# Substitutions at the Interface Between a Nanobody and a STAS/SEC14 Domain

The target is a STAS/SEC14 domain-containing protein, and its binding site poses a largely greasy problem. A helical stretch presents A92, M93, A94, F95, S96, F97 and A98, and a neighbouring strand adds F103, L105 and F106. Charge is sparse and sits towards the edges, at R71, R104 and D110. A binder must therefore cover a nonpolar surface closely while satisfying the exposed backbone and the few charged groups. The binder is a nanobody, numbered here sequentially along its chain.

Structures and outcomes alike are computed, each verdict being a prediction drawn from a modelled interface and not a measurement.

Target sequence: MIALIEGLPPGTLGFRAHGQVTAEDYENIVVPDVEAAFALNRKLRLLYVTADDFTGFDPGAMWDDAKLSLRHFSGWDRVALVTDVVWLRGTAMAFSFAIPAQFRLFHGADIEEATRWITAP

Starting nanobody, the first template: QVQLQESGGGLVQAGGSLRLSCAASGRTDNLYTMGWFRQAPGKEREFVAAVLWSDGITYYADSVKGRFTISRDNAKNTVFLQMNSLKPEDTAVYYCAGTVVLPRRGSLELRSYWGKGTQVTVSS

Structure prediction before any mutation:
């Protein structure tokens, strides 16, 4: 399940992942919101947070995330991933080179710093 | 900073083989991942293969599994892509890329570096 993070400035999107994230969550929530935001902005910033009840992605969700990120290869300005999940942190370190964004990886305890960084001028 | 230099591209007939090389130079101390992407004209850039620098774990796109092999020589900061059983759909510019992981206060900064690319053309 994906929830939107509200209160972010224009051009900055936030998603909070709960439980298992499905391909349907991406197709119905994440992809439409990202595509709509790119219609209004050349570059986007992304704040992505895993909640305490997060368990993972189904394979379709991971594929949809990869396709979306690469469709807008040069459109990402900053990406903040806030998670304590070890395998997800490892995946980010292994594959962040896929896009030419400023990418930072935060623990859950540092969500305020992540938010300051993603919204800073 | 890290600089990446690809070599080994060229023209080959379908069913043939090529070996790509990518040498990393500069400040390579925090190198975490190296790998390959490719981009055909009019298409989005796509992942091909990657290798983790420290433990040698490899990843492949489904479209190349069993045909391509990524390998590394850590002493020379070089990664290789052996491409066998080449198909016309493998025609693309192949880019070497890598990730450096930098500790920051309260976070890790993940920096990417890209080579200029090398053309691979597979004729039918």
């Amino acid at each position: 399940m994906i929830a939107l993070i509200e209160g972010l400035p224009p051009g900055t999107l936030g998603f909070r992942a709960h439980g298992q994230v499905t391909a349907e969550d991406y197709e119905n929530i994440v992809v439409p919101d990202v595509e709509a935001a790119f219609a209004l902005n050349r570059k986007l910033r992304l704040l992505y947070v895993t909640a305490d009840d997060f368990t993972g992605f189904d394979p379709g969700a991971m594929w949809d995330d990869a396709k979306l990120s690469l469709r807008h290869f040069s459109g990402w300005d900053r990406v903040a991933l806030v998670t304590d999940v070890v395998w997800l942190r490892g995946t980010a370190m292994a594959f962040s080179f896929a896009i030419p964004a400023q990418f930072r990886l935060f623990h859950g305890a540092d969500i305020e710093e992540a938010t300051r960084w993603i919204t800073a001028p | 900073q890290v600089q990446l230099q690809e070599s080994g591209g060229g023209l080959v007939q379908a069913g043939g083989s090529l070996r790509l090389s990518c040498a990393a130079s500069g400040r390579t101390d925090n190198l975490y991942t190296m790998g390959w992407f490719r981009q055909a004209p009019g298409k989005e850039r796509e992942f091909v293969a990657a290798v983790l620098w420290s433990d040698g774990i490899t990843y492949y796109a489904d479209s190349v599994k069993g045909r391509f092999t990524i390998s590394r020589d850590n002493a020379k900061n070089t990664v290789f892509l052996q491409m066998n059983s080449l198909k016309p759909e493998d025609t693309a510019v192949y880019y070497c890329a890598g990730t450096v992981v930098l500790p920051r206060r309260g976070s890790l900064e993940l920096r990417s570096y890209w080579g200029k690319g090398t053309q691979v053309t597979v004729s039918s």

## 1. T33G

Variant T33G, scored against the target, shows a predicted loss in affinity, and the template is retained. T33 lies in CDR1, where its side chain hydrogen-bonds to the backbone of the target's A94 and touches A94 and F97. G33 keeps no steady contact. A likely reason is that glycine has no side chain with which to replace either the hydrogen bond or the packing.

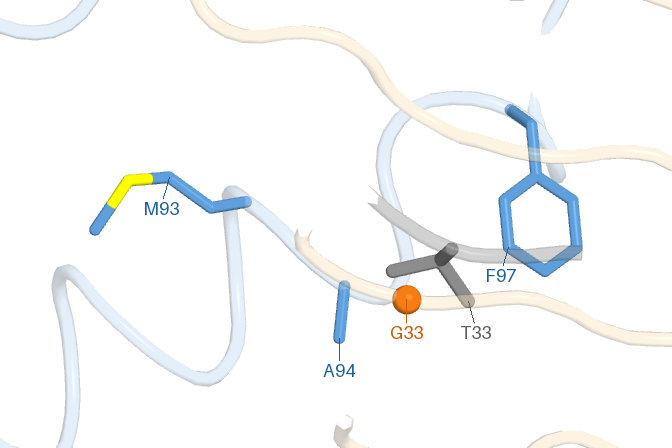
Close-up of T33G, with the old side chain in gray, the new one in orange and target residues M93, A94 and F97 in blue. Dashes in these pictures mark polar contacts in a single prediction; the discussion ignores those that don't recur across predictions.

## 2. Y32K + G106R

For the binder carrying Y32K + G106R, association with the target is predicted to be disfavored relative to the template, which stands. In CDR1, Y32 rests on the target's M93 and A94, whereas K32 only grazes M93. In CDR3, G106 makes slight contacts, while R106 forms a salt bridge with the target's D110. The new charge pair evidently does not rescue the candidate. Exchanging an aromatic ring for a charged chain beside M93 may be the cost, though the pair is not separated here.

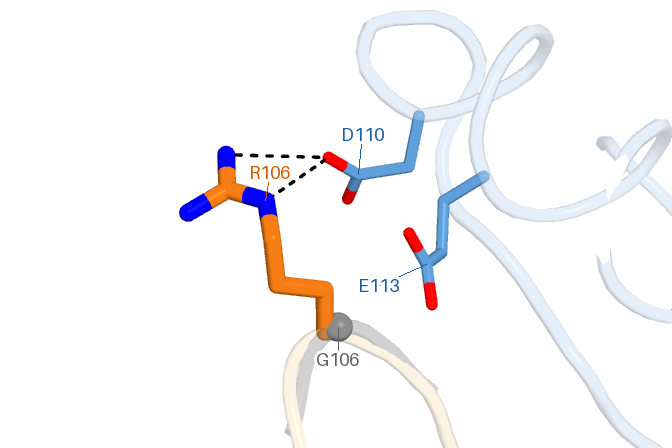
Close-up of G106R, with target residues D110 and E113.

## 3. T99K + S112E

Tagged T99K + S112E, the binder is predicted to bind the target far less readily, so the template does not change. Both positions are in CDR3 and meet the target's F97: the T99 side chain hydrogen-bonds to its backbone, and S112 packs against it. Neither K99 nor E112 is placed reliably by the model, so their new contacts cannot be read. Two charged side chains facing a phenylalanine are a plausible cause, with the share of each unknown.

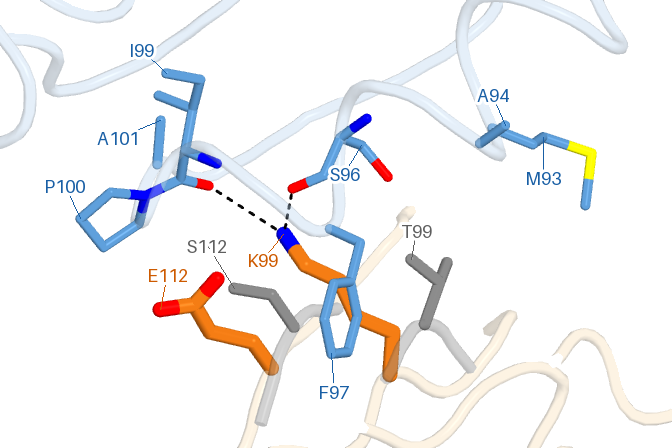
Close-up of T99K and S112E, with target residues M93, A94, S96, F97, I99, P100 and A101.

## 4. V101L + G106R

For binding to the target, V101L + G106R is predicted to be beneficial, and this candidate becomes the template. In CDR3, L101 keeps the contact that V101 makes with the target's M93. R106 gains a salt bridge with D110 and also packs against E113, where G106 has only faint contacts. The binder's L108 now reaches M93 as well. Opposite charges at the rim offer one reasonable explanation, but the larger leucine may contribute equally.

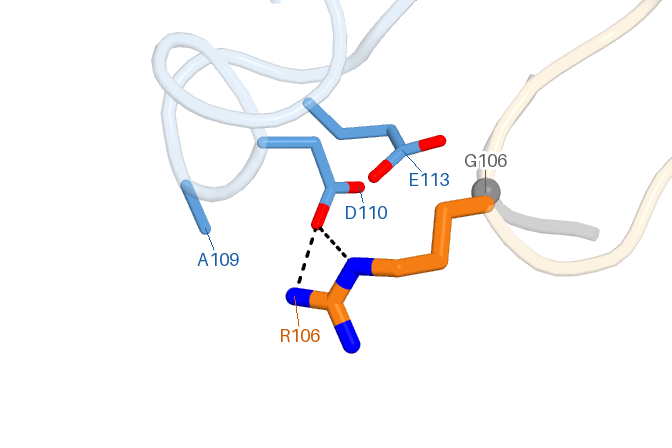
Close-up of G106R, with target residues A109, D110 and E113.

## 5. L52D + Y59S

Variant L52D + Y59S, scored against the target, shows a large predicted loss in affinity and is not carried forward. Both residues belong to CDR2. L52 packs on the target's A94 and Y59 on its F95; D52 and S59 hold no steady contact. The binder's F47 also loses its hold on F95. The probable reason is that small or charged polar groups are poor substitutes for nonpolar and aromatic ones on this helix.

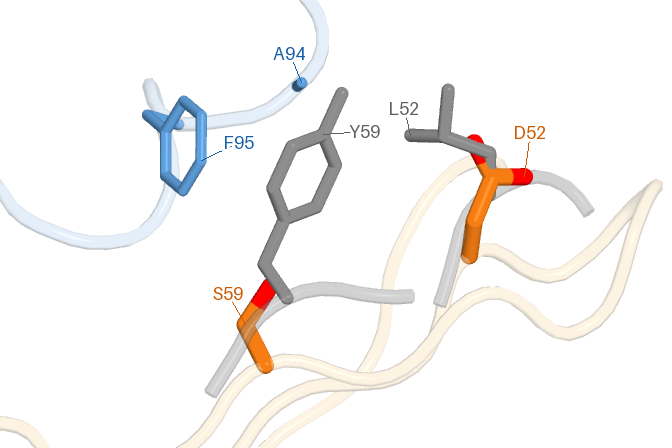
Close-up of Y59S and L52D, with target residues A94 and F95.

## 6. L108F + L110I

For the binder carrying L108F + L110I, association with the target is predicted to be strongly disfavored relative to the template, which persists. These CDR3 residues pair backbone to backbone with the target's L105 and F103 respectively. The L108 side chain also covers M93 and L105, while that of L110 spans A92, M93, S96, F103 and L105. The model gives F108 and I110 no dependable position. Since both replacements are hydrophobic, polarity does not explain the result; altered size or shape may.

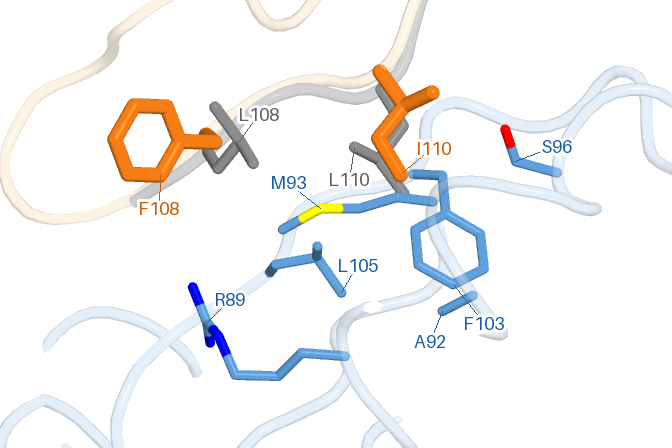
Close-up of L110I and L108F, with target residues R89, A92, M93, S96, F103 and L105.

## 7. T99V + R106G

Tagged T99V + R106G, the binder is predicted to bind the target more readily, and it replaces the template. In the current template, T99 makes only glancing contacts; V99 packs on the target's F97. The second substitution restores glycine at 106 and gives up the salt bridge with D110. The improvement is consistent with a nonpolar side chain suiting F97, and it shows that the salt bridge is dispensable in this context. How much each substitution contributes remains open.

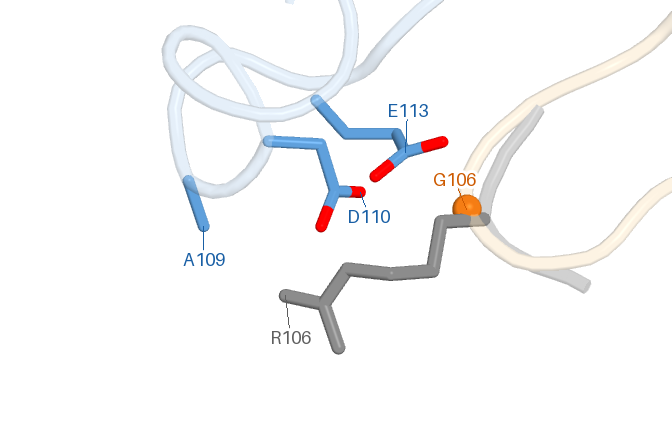
Close-up of R106G, with target residues A109, D110 and E113.

## 8. Y32R + Y59H

For binding to the target, Y32R + Y59H is predicted to be severely harmful, and the template is kept. Y32 in CDR1 covers the target's M93 and A94, and Y59 in CDR2 covers F95. The modelled placements of R32 and H59 are too uncertain to interpret. Replacing two tyrosines with more polar, basic residues probably suits this nonpolar surface poorly, but the candidate does not show which change matters more.

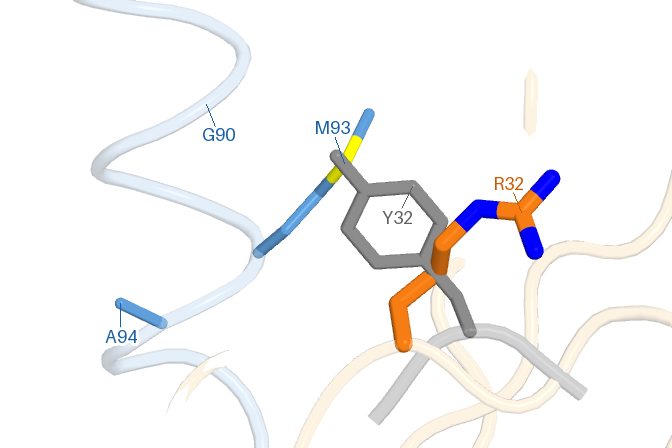
Close-up of Y32R, with target residues G90, M93 and A94.

## 9. L52F + L110W

Variant L52F + L110W, scored against the target, shows a large predicted loss in affinity, leaving the template in place. L52 in CDR2 touches the target's A94. L110 in CDR3 packs across A92, M93, S96, F103 and L105 and shares a backbone hydrogen bond with F103. No trustworthy arrangement emerges for F52 or W110. Both replacements are nonpolar but larger, so crowding is a plausible cause at either position or both.

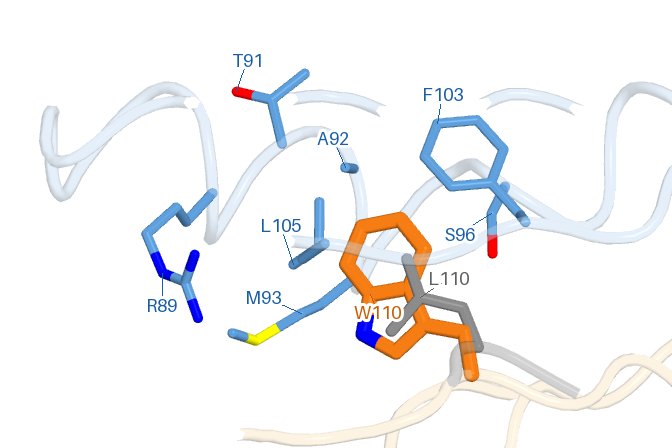
Close-up of L110W, the variant laid onto the earlier design's pose, with target residues R89, T91, A92, M93, S96, F103 and L105.

## 10. A97W

For the binder carrying A97W, association with the target is predicted to be far less favorable than for the template, which remains. A97, at the beginning of CDR3, packs its small side chain on the target's F97. W97 cannot be located with confidence. Tryptophan is aromatic and could in principle suit a phenylalanine, so its much greater bulk is the likelier difficulty.

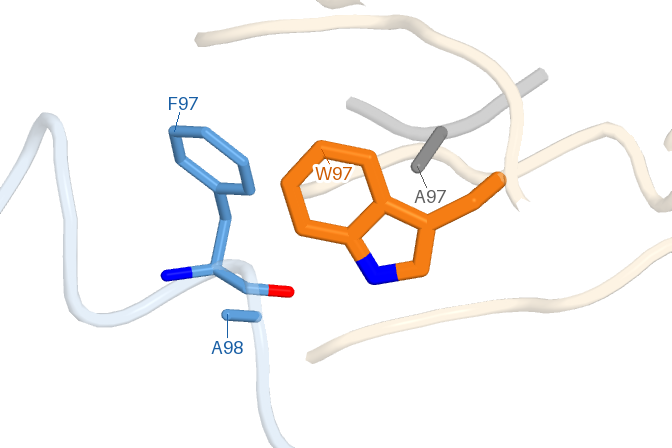
Close-up of A97W, with target residues F97 and A98.

## 11. S112F

Tagged S112F, the binder is predicted to bind the target far less readily, and the substitution is dropped. S112, late in CDR3, packs on the target's F97. F112 does more on paper, touching S96, F97, I99 and P100. Elsewhere, however, T33 loses its side-chain hydrogen bonds to the backbone of M93 and A94, and Y32 loses A94. The larger ring may shift the binder enough to sacrifice these CDR1 contacts.

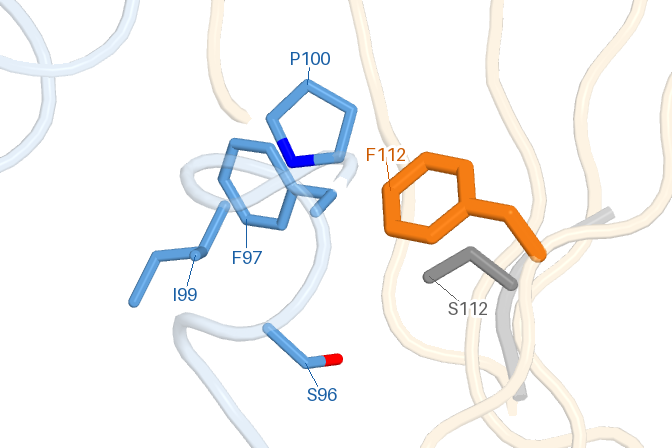
Close-up of S112F, with target residues S96, F97, I99 and P100.

## 12. S112W

For binding to the target, S112W is predicted to be severely harmful, and the template is unaltered. The same small serine, seated against the target's F97, gives way to the largest aromatic side chain. W112 receives no reliable placement, so no replacement contact can be claimed. Excess bulk is again the simplest inference.

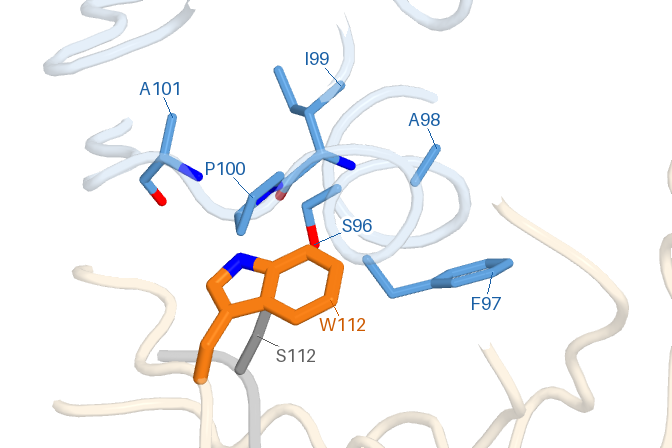
Close-up of S112W, with target residues S96, F97, A98, I99, P100 and A101.

## 13. Y59R + L110F

Variant Y59R + L110F, scored against the target, shows a large predicted loss in affinity, and the template carries on. Y59 in CDR2 packs on the target's F95, and L110 in CDR3 fills the region between A92, M93, S96, F103 and L105. The model leaves both R59 and F110 unresolved. A charged group facing F95 and a rigid ring in place of leucine are both plausible faults, and nothing here separates them.

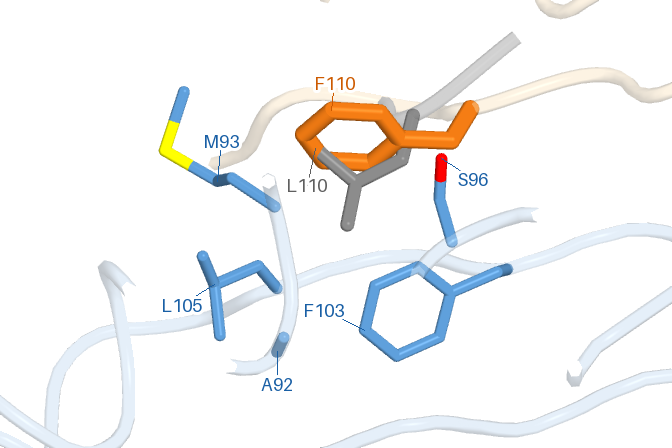
Close-up of L110F, with target residues A92, M93, S96, F103 and L105.

## 14. L108F + L110V

For the binder carrying L108F + L110V, association with the target is predicted to be strongly disfavored relative to the template, which is not replaced. L108 packs on the target's L105, and L110 touches A92, M93, S96, F103 and L105; both also pair through their backbones with the target strand. F108 and V110 lack a credible pose. Valine is nonpolar but shorter than leucine, so lost reach may matter, as may the bulk of F108.

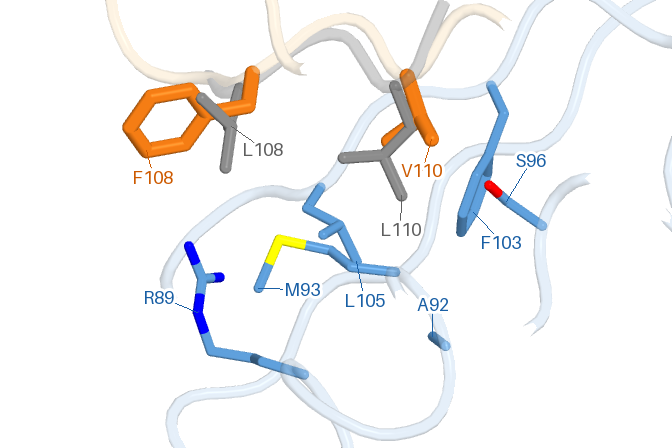
Close-up of L110V and L108F, with target residues R89, A92, M93, S96, F103 and L105.

## 15. S107F

Tagged S107F, the binder is predicted to bind the target more readily, and it becomes the new template. S107 in CDR3 already lies against the target's R104 and F106, and F107 retains both partners. The binder's own R104 no longer sits close to the target's like-charged R104. The gain probably reflects a broader nonpolar, aromatic surface against F106, although the list of direct partners is unchanged.

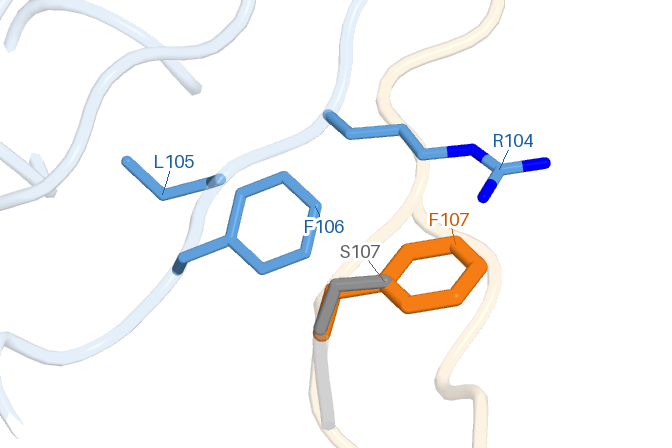
Close-up of S107F, with target residues R104, L105 and F106.

## 16. G98E + V99T

For binding to the target, G98E + V99T is predicted to be severely harmful, and the template holds. Both positions are in CDR3. E98, like G98, barely meets the target's F97. V99 packs on F97, whereas the T99 side chain hydrogen-bonds to its backbone instead. L110 also loses L105. The regained hydrogen bond does not compensate; a charge introduced near F97 may be unfavorable, but the contacts do not fully account for so large a drop.

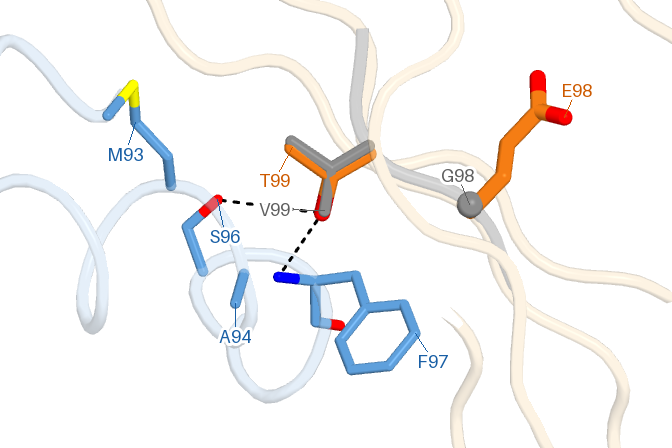
Close-up of V99T and G98E, with target residues M93, A94, S96 and F97.

## 17. Y32L + L110P

Variant Y32L + L110P, scored against the target, shows a large predicted loss in affinity, and the template is unchanged. Y32 packs on the target's M93 and A94; L110 packs across the helix and strand and pairs with F103 through its backbone. Neither L32 nor P110 is modelled with confidence. Proline lacks the backbone N–H of other residues, which may disrupt local pairing, but Y32L could also contribute.

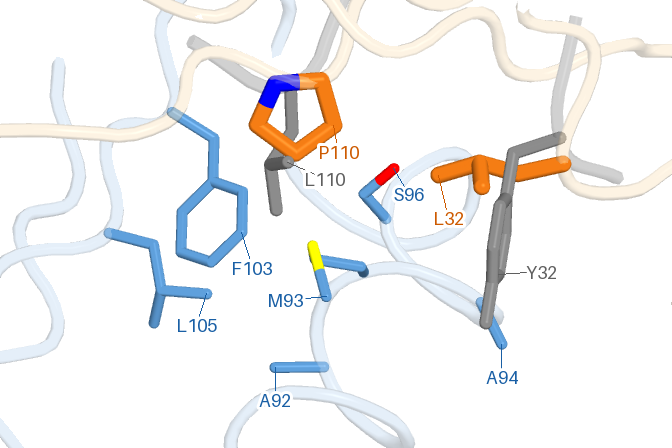
Close-up of L110P and Y32L, with target residues A92, M93, A94, S96, F103 and L105.

## The final design

The overall best is the candidate from S107F, which carries T99V, V101L and S107F relative to the starting nanobody. It is predicted to bind far better than that starting point, with a confidently modelled interface.

Final nanobody: QVQLQESGGGLVQAGGSLRLSCAASGRTDNLYTMGWFRQAPGKEREFVAAVLWSDGITYYADSVKGRFTISRDNAKNTVFLQMNSLKPEDTAVYYCAGVVLLPRRGFLELRSYWGKGTQVTVSS

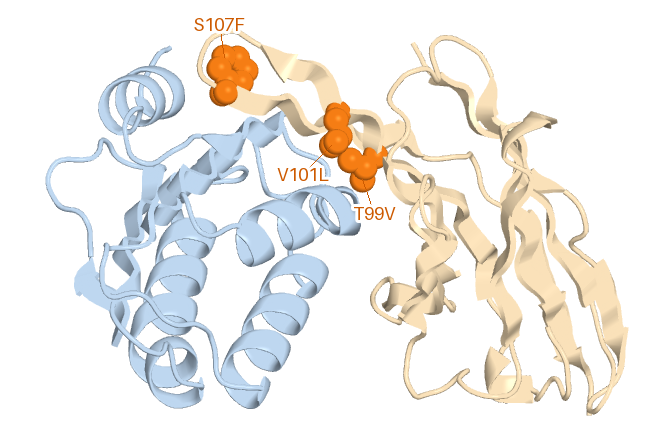
The whole final complex, with the target in pale blue, the binder in pale orange and the side chains that differ from the start as orange spheres.

## What this target wants from a binder

The predictions favor a closely fitted nonpolar interface. At the centre of CDR3, L110 spans the target's helix and strand. Isoleucine, valine, phenylalanine, tryptophan and proline all accompany large predicted losses there, though always alongside a second substitution. Leucine is likewise the safer choice at 108, where phenylalanine was tried only in such pairs.

Around the target's F97, size matters. Positions 97 and 112 favor small side chains: tryptophan alone is strongly disfavored at both, as is phenylalanine at 112. Valine at 99 appears in the better designs, but its separate effect is unproven. At 107, phenylalanine is favored on its own against R104 and F106.

From CDR1, T33 supplies a valuable side-chain hydrogen bond to the target's backbone. Tyrosines at 32 and 59 and leucine at 52 seem worth keeping over M93, A94 and F95, although every test of them came in combination. Leucine at 101 is compatible with M93, but its own contribution is also unresolved.

Charge deserves caution. Charged substitutions facing the nonpolar helix accompany predicted losses, while arginine at 106, despite its salt bridge with D110, appears in both better and worse candidates and is absent from the best. The predictions thus favor preserving the fit of the nonpolar core first, and adding bulk only where, as at 107, the surface accommodates it.